Engineer: The target is an ArsR family transcriptional regulator, with this sequence: MPACCPPAEPMPPVPREEGEQGEQLARLAKALAHPARVAIIRLLVRHEGCIVGEIVDELPLAQSTISQHLKQLKDAGLVRGEVDGPRICYCVEPGAVALFKALVAAL

The starting design is an 80-residue minibinder: GKSAEELRREFEEAARRFRRMVARGEVSEEAKRLFMRSYNLLLELREKDEESYKEANHTFYMIMAKMPYRAAYEFLRLLR

Predicted starting complex, target first:
């Protein structure tokens, strides 16, 4: 894991009540409801969770578009990122991805 | 009790075995026991050394993030 990236947050507990499960599922699904954001998550997972520098070279999207999608993923808790000197790094939150998978499976 | 270094080594061993079973697509009682052992060691590590815990936590859930969602559910529902 690159030194410039913040540590991963613990996986949130799977809610016990179906109503809360539905709310969490809907929130995460909304964050992933764009092919570009799915592609970013797939890319991060392929790179052992983190990428340092220009993610744009891995995706057929403009940098400004990728930055907007990364912000939306960050706001939803699916991605974490931090500027460390002249470099930027982005990591998937693997606990949030695991939670999403568990919530989908529990449908 | 066990030192942070001992806990980290035990976690790495259990997680390594778990990852190998998962790579074969195995969702067996042994795989579930390794999952739970890894998780419990992770919790103990959190109480002893937060930096080691954060790194181990990322490693542990990356295994889950890479597996098919139905397999992930079978393991994650054990955390109740």
């Amino acid at each position: 894991m690159p030194a410039c990236c913040p540590p991963a947050e613990p996986m949130p507990p799977v809610p016990r009540e179906e109503g809360e499960q539905g709310e969490q599922l809907a929130r995460l699904a909304k964050a992933l409801a764009h092919p570009a954001r799915v592609a970013i998550i797939r890319l991060l997972v392929r790179h052992e969770g983190c990428i340092v520098g220009e993610i744009v070279d891995e995706l057929p999207l403009a940098q400004s578009t990728i930055s907007q999608h990364l912000k939306q993923l960050k706001d939803a808790g699916l991605v974490r990122g931090e500027v460390d000197g002249p470099r930027i790094c982005y990591c998937v939150e693997p606990g949030a991805v695991a939670l999403f998978k568990a919530l989908v499976a529990a449908l | 009790g066990k030192s942070a270094e001992e806990l980290r080594r035990e976690f790495e061993e259990a997680a390594r075995r778990f990852r190998r079973m998962v790579a074969r697509g195995e969702v067996s009682e042994e795989a579930k026991r390794l999952f739970m052992r890894s998780y419990n060691l992770l919790l103990e590590l959190r109480e002893k050394d937060e930096e080691s815990y954060k790194e181990a936590n990322h490693t542990f859930y990356m295994i889950m993030a890479k597996m098919p969602y139905r397999a992930a559910y079978e393991f994650l529902r054990l955390l109740r």

How does it sit on the target?

Analyst: All the structures and effects here come from computed predictions, and none is measured. The binder docks through helices 3 and 4. On helix 3, Tyr61, Met62 and Ala65 gather around target Pro94, while Lys66 forms a salt bridge with target Glu48. The backbones of binder Ala65 and Met67 hydrogen-bond to target Lys101. On helix 4, Tyr69, Ala72, Tyr73 and Leu76 lie along an alanine-rich target helix.

Engineer: Does M64Q/K66T undermine what the starting design already does well?

Analyst: Yes, it is predicted to undermine it. Binder Met64 only grazes target Ala98 and Lys101, but Lys66 rests on target Val45 and pairs with Glu48. This candidate cannot be placed reliably. Losing the salt bridge is a plausible cause, though the edits aren't separated.

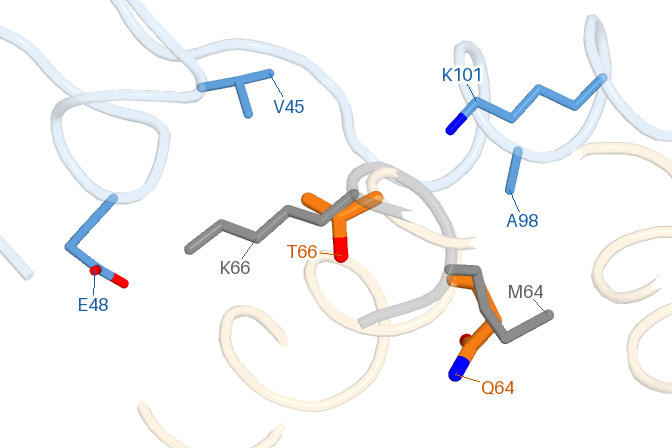
M64Q/K66T, with old side chains gray, new ones orange, and target Val45, Glu48, Ala98 and Lys101 blue. These views use one predicted model apiece and draw its polar contacts as dashes; the text counts only contacts that most of the models share.

Engineer: Does Y73F/L76E impair binding to the target?

Analyst: Yes, predicted binding is severely impaired. Binder Tyr73 covers target Ala102, Ala105 and Ala106, and Leu76 meets target Met11, Ala98 and Ala102. No trustworthy pose emerges, but a charged glutamate would probably be costly to bury on such a nonpolar surface.

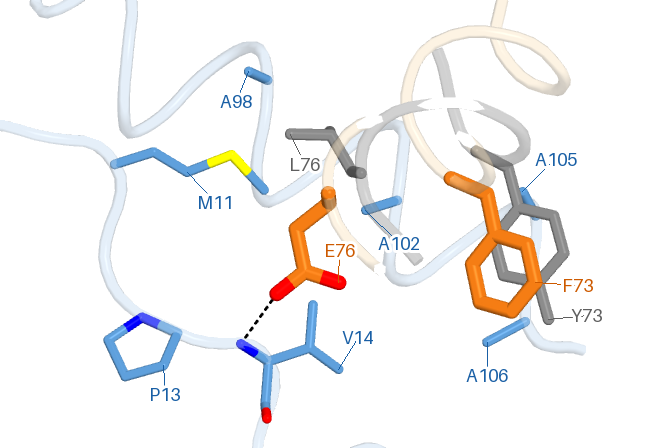
Y73F/L76E beside target Met11, Ala98, Ala102, Ala105 and Ala106.

Engineer: What is the expected effect of H58Y/K66R?

Analyst: Essentially none. Binder His58 touches target Met1 and hydrogen-bonds to the Glu48 backbone. Tyrosine instead bonds to the backbones of target Gly49 and Val92 and reaches neighbours including Pro7, Cys50 and Cys91. Binder Arg66 preserves the salt bridge and adds a bond to the target Val45 backbone. The extra contacts bring no evident advantage, so the starting design remains the current lead.

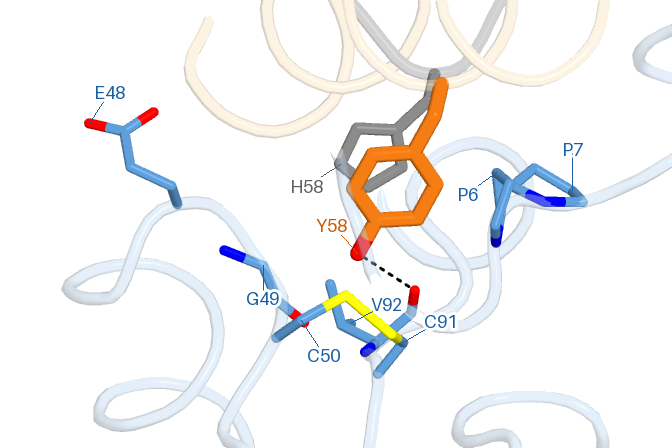
H58Y among target Pro7, Glu48, Gly49, Cys50, Cys91 and Val92.

Engineer: Is Y69P/R80Q tolerated without loss of affinity?

Analyst: Yes, and predicted affinity even improves greatly, making this the current lead. Binder Tyr69 spans target Lys101, Val104 and Ala105; proline retains only Lys101, but may suit the start of helix 4. At the binder's tail, Arg80 just brushes target Arg16, whereas Gln80 lies against Val14 and Arg16 and hydrogen-bonds to the Val14 and Pro15 backbones. Removing repulsion between the arginines may also help. Either edit could carry the gain.

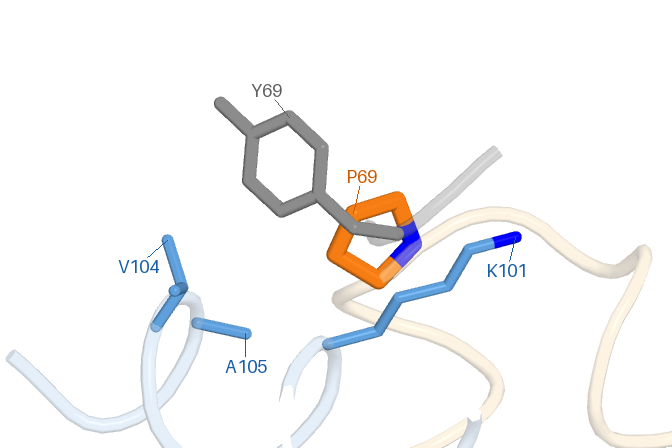
Y69P next to target Lys101, Val104 and Ala105.

Engineer: Say whether K54L raises binding.

Analyst: It doesn't; modelled binding is flat. In the current lead, Lys54 on helix 3 touches target Met1 and Pro7 and hydrogen-bonds to the Cys5 backbone. Leucine keeps only Pro7, suggesting the other contacts contribute little. The edit isn't kept.

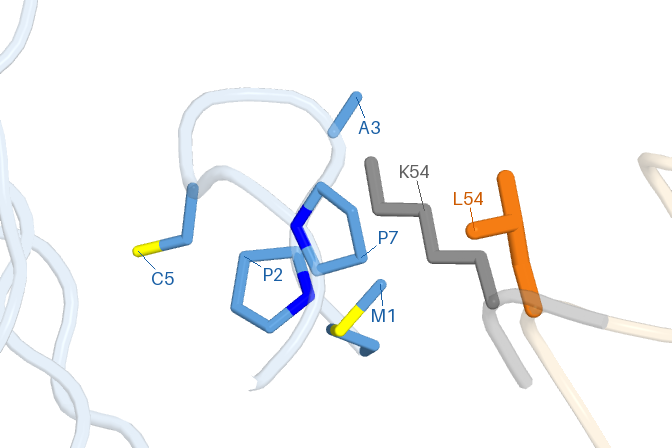
K54L near target Met1, Cys5 and Pro7.

Engineer: Is binding impaired by K54Y/R77K?

Analyst: Not at all; it's predicted to be enhanced, and both edits join the current lead. Binder Tyr54 keeps the lysine's contacts, adding target Pro6 and a hydrogen bond to the Pro2 backbone. Binder position 77 hardly reaches target Val14 with either side chain. Elsewhere, binder Tyr39, His58 and Met62 gain contacts with target Met11, Arg80 and Val92, respectively, so the benefit may be spread across the interface.

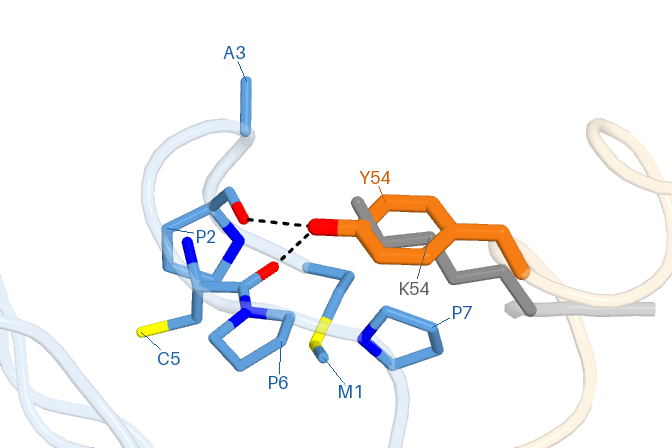
K54Y with target Met1, Pro2, Cys5, Pro6 and Pro7.

Engineer: Does L76I undermine what the current lead does well?

Analyst: Yes, the prediction is that it does. Binder Leu76 nestles against target Met11, Ala98 and Leu99. Isoleucine trades Leu99 for Ala102, and binder Tyr39 and Tyr61 lose some contact with the target's N-terminal loop. Both side chains are hydrophobic, so shape seems to matter: isoleucine branches closer to the backbone.

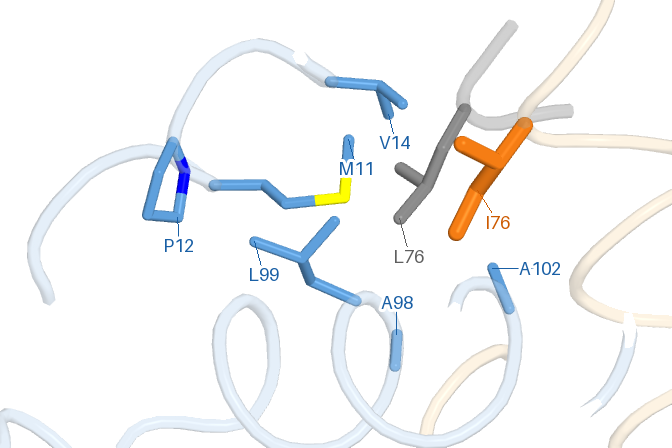
L76I facing target Met11, Ala98, Leu99 and Ala102.

Engineer: Does L76S/Q80H impair binding?

Analyst: Yes, computed binding is impaired. The binder's small, polar Ser76 keeps target Met11 but loses Ala98 and Leu99. Binder His80 gives up glutamine's hydrogen bonds and packing around target Val14 and Arg16, only skimming the latter. Either loss could be responsible.

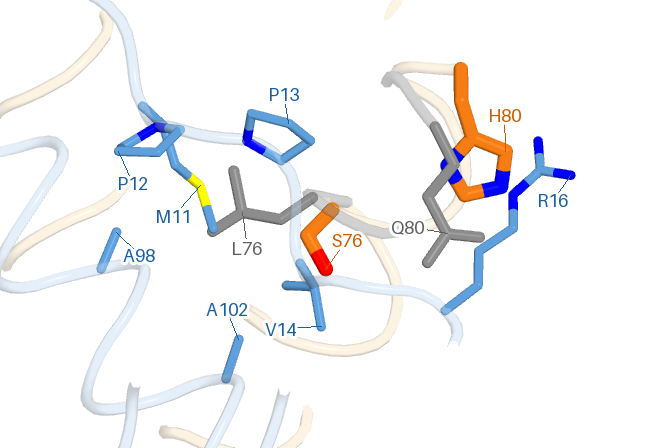
L76S/Q80H alongside target Met11, Val14, Arg16 and Ala98.

Engineer: Briefly, what should Y61Q do to binding?

Analyst: It is expected to enhance binding, and it becomes part of the current lead. On helix 3, Tyr61 leans on target Ala8, Pro10, Met11 and Pro94. Glutamine retains Met11 and Pro94 while hydrogen-bonding to the backbones of target Glu9 and Gly95. Its amide probably helps by bridging the target's loop and helix.

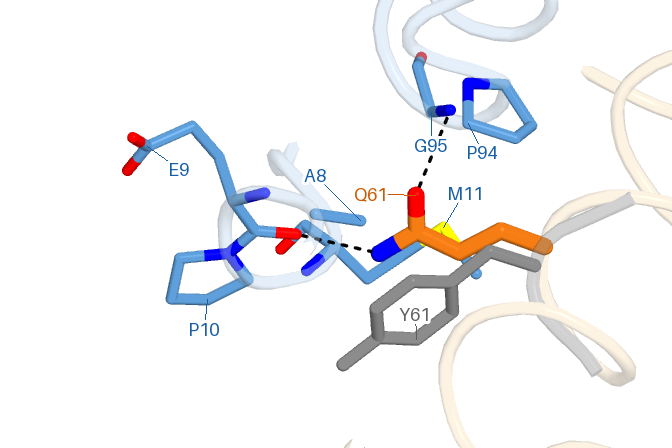
Y61Q amid target Glu9, Met11, Pro94 and Gly95.

Engineer: Is M67D/P69M tolerated without loss of affinity?

Analyst: No, predicted affinity drops sharply. Met67, in the binder's loop before helix 4, bonds through its backbone to target Lys101, which binder Pro69 also touches. The candidate's placement is too uncertain to read new contacts. The edits may disturb the turn that presents this backbone.

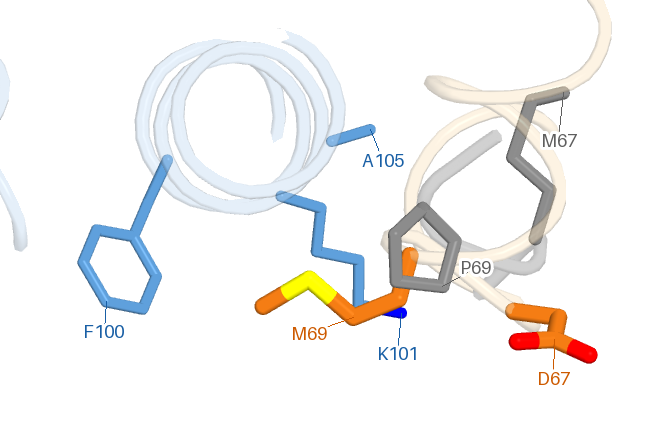
M67D/P69M laid onto the earlier design's pose, near target Phe100, Lys101 and Ala105.

Engineer: Say whether Q61M raises binding.

Analyst: It doesn't; it lowers predicted binding. Binder Met61 fits against target Pro10, Met11, Pro94 and Gly95, but cannot reproduce glutamine's hydrogen bonds to Glu9 and Gly95. With the tyrosine result, this suggests those bonds are worth more here than packing alone.

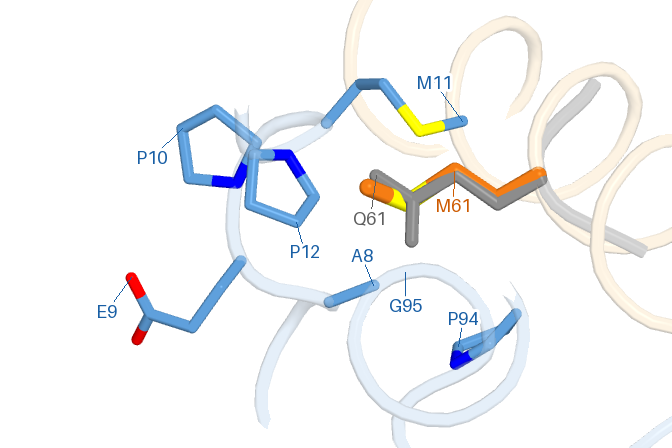
Q61M beside target Glu9, Pro10, Met11, Pro94 and Gly95.

Engineer: Is binding impaired by R46K/Y73F?

Analyst: No, it's preserved in the prediction. Arg46, on binder helix 2, scarcely meets target Pro10, and lysine makes no lasting contact. Binder Phe73 covers target Val14, Ala102 and Ala106 just as tyrosine does, so the hydroxyl looks dispensable. The current lead stays.

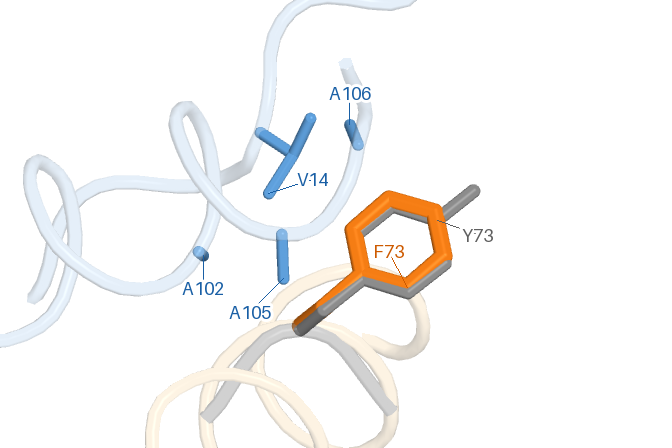
Y73F against target Val14, Ala102, Ala105 and Ala106.

Engineer: Does R46M/L76S undermine the current lead?

Analyst: Yes, predicted binding suffers badly. Binder Met46 has no stable target contact, and Ser76 again loses target Ala98 and Leu99. Binder Gln61 also loses its bond to target Glu9, while Tyr39 and Phe60 come away from target Met11. Serine is the likelier culprit, though R46M may contribute.

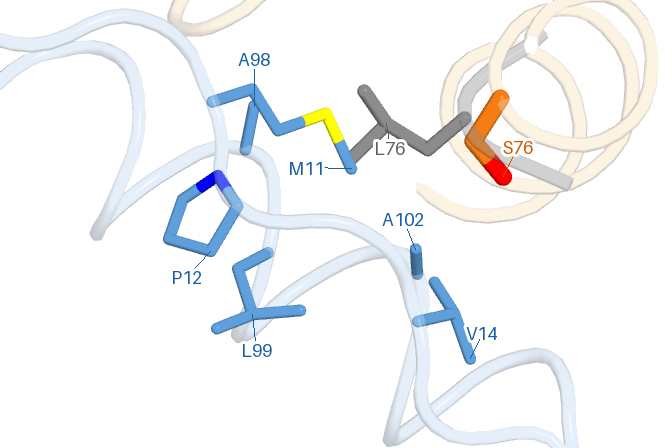
L76S with target Met11, Ala98, Leu99 and Ala102.

Engineer: Does E55N/K77R impair binding?

Analyst: No; modelled binding is left intact. Before and after, binder position 55 only grazes target Met1, and position 77 target Val14. Both appear peripheral, and neither edit is carried forward.

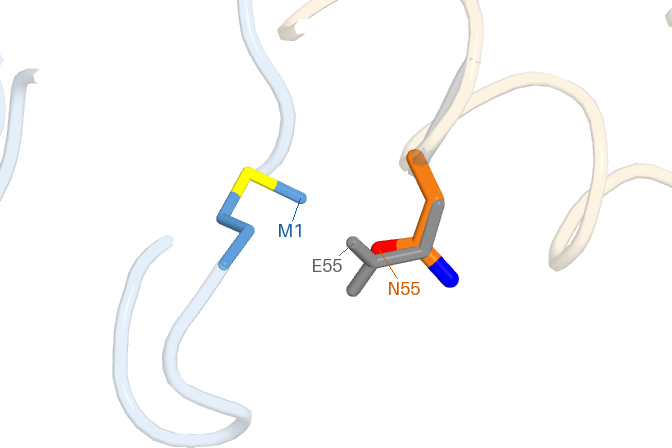
E55N near target Met1.

Engineer: What is the expected effect of Y54R/L76K?

Analyst: It is expected to diminish binding greatly. Binder Tyr54 now rests only on target Pro7, as does arginine. Binder Lys76 keeps target Leu99 and gains Val14 and a bond to the Pro12 backbone, but abandons Met11 and Ala98. A charge in this hydrophobic patch is the probable problem, although it isn't tested alone.

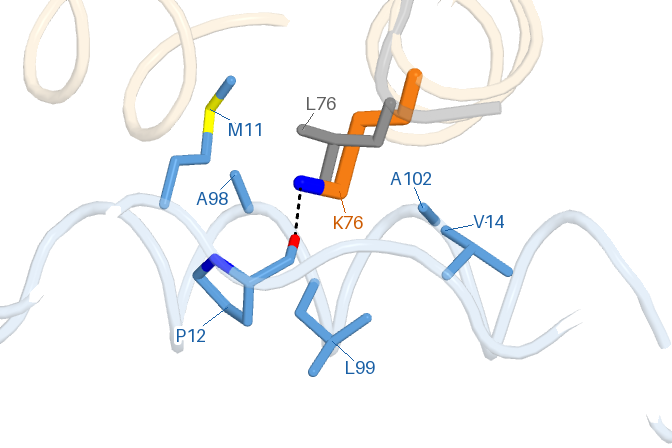
L76K among target Met11, Pro12, Val14, Ala98 and Leu99.

Engineer: Is R46L/Q80W tolerated without loss of affinity?

Analyst: No, much of the predicted affinity is lost. Binder Trp80 still meets target Val14 and Arg16, but lacks the hydrogen bonds Gln80 makes to Pro15 and Arg16. Binder Leu46 loses arginine's faint contact with target Pro10, and Tyr39 leaves target Met11. The missing bonds may matter, but the contacts don't fully explain so large a drop.

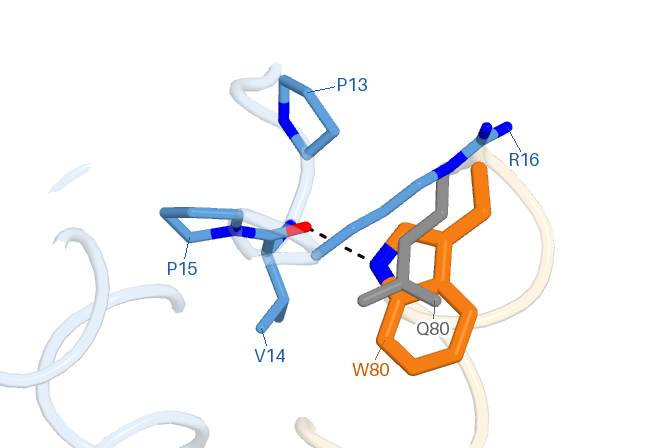
Q80W alongside target Pro13, Val14, Pro15 and Arg16.

Engineer: Say whether Y54E raises binding.

Analyst: It doesn't; computed binding is flat, and tyrosine stays. Binder Glu54 touches target Pro7 just as Tyr54 does. That tolerance cautions against crediting the aromatic ring alone for the gain from K54Y/R77K.

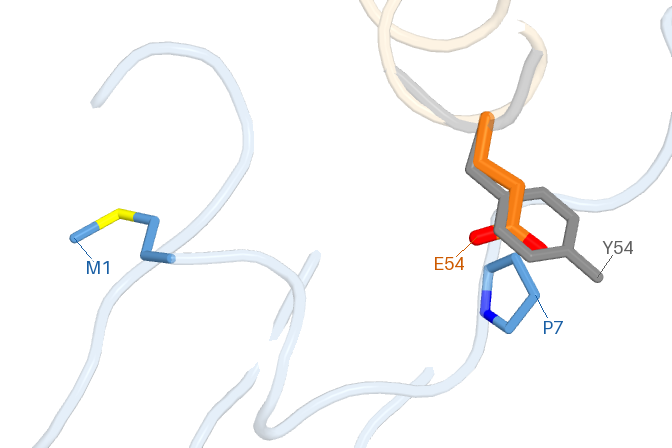
Y54E beside target Met1 and Pro7.

Engineer: Is binding impaired by E50P?

Analyst: No, it's predicted to be preserved, and the current lead is unchanged. Neither residue at binder position 50 makes consistent contact with the target. Proline often disrupts helices, but is probably accommodated here because helix 3 is just beginning.

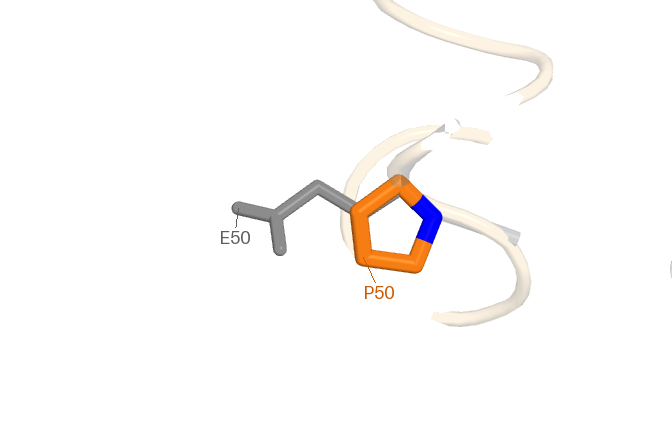
E50P, with no target residue close enough to be drawn.

Engineer: Which design comes out best overall?

Analyst: The one carrying K54Y/Y61Q/Y69P/R77K/R80Q, which has a confidently modelled interface and is predicted to bind far better than the start. Its sequence is: GKSAEELRREFEEAARRFRRMVARGEVSEEAKRLFMRSYNLLLELREKDEESYYEANHTFQMIMAKMPPRAAYEFLKLLQ

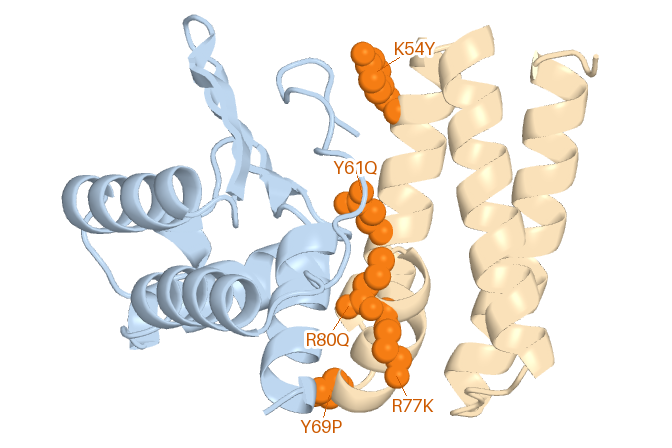
The whole final complex, with the target pale blue, the binder pale orange, and side chains that differ from the start as orange spheres.

Engineer: What does this target want from a binder?

Analyst: The predictions favor hydrophobic packing flanked by hydrogen bonds to the target's backbone. Binder position 76 does best with leucine, fitted against target Met11, Ala98 and Leu99, while position 73 accepts tyrosine or phenylalanine. Glutamine is favored at binder position 61, bridging target Glu9 and Gly95, and at 80, holding the target loop from Val14 to Arg16. The predictions also favor the binder's Met67 and Pro69 turn beside target Lys101, and a positive side chain at 66 facing target Glu48. The evidence for positions 66, 67, 69, 73 and 80 comes only from paired edits.

Binder positions 50, 54, 55 and 77 look permissive. The changes to avoid are polar, charged or beta-branched side chains at 76, aromatic replacements at 80, reworking that turn, and giving up the hydrogen bonds at 61 for packing alone.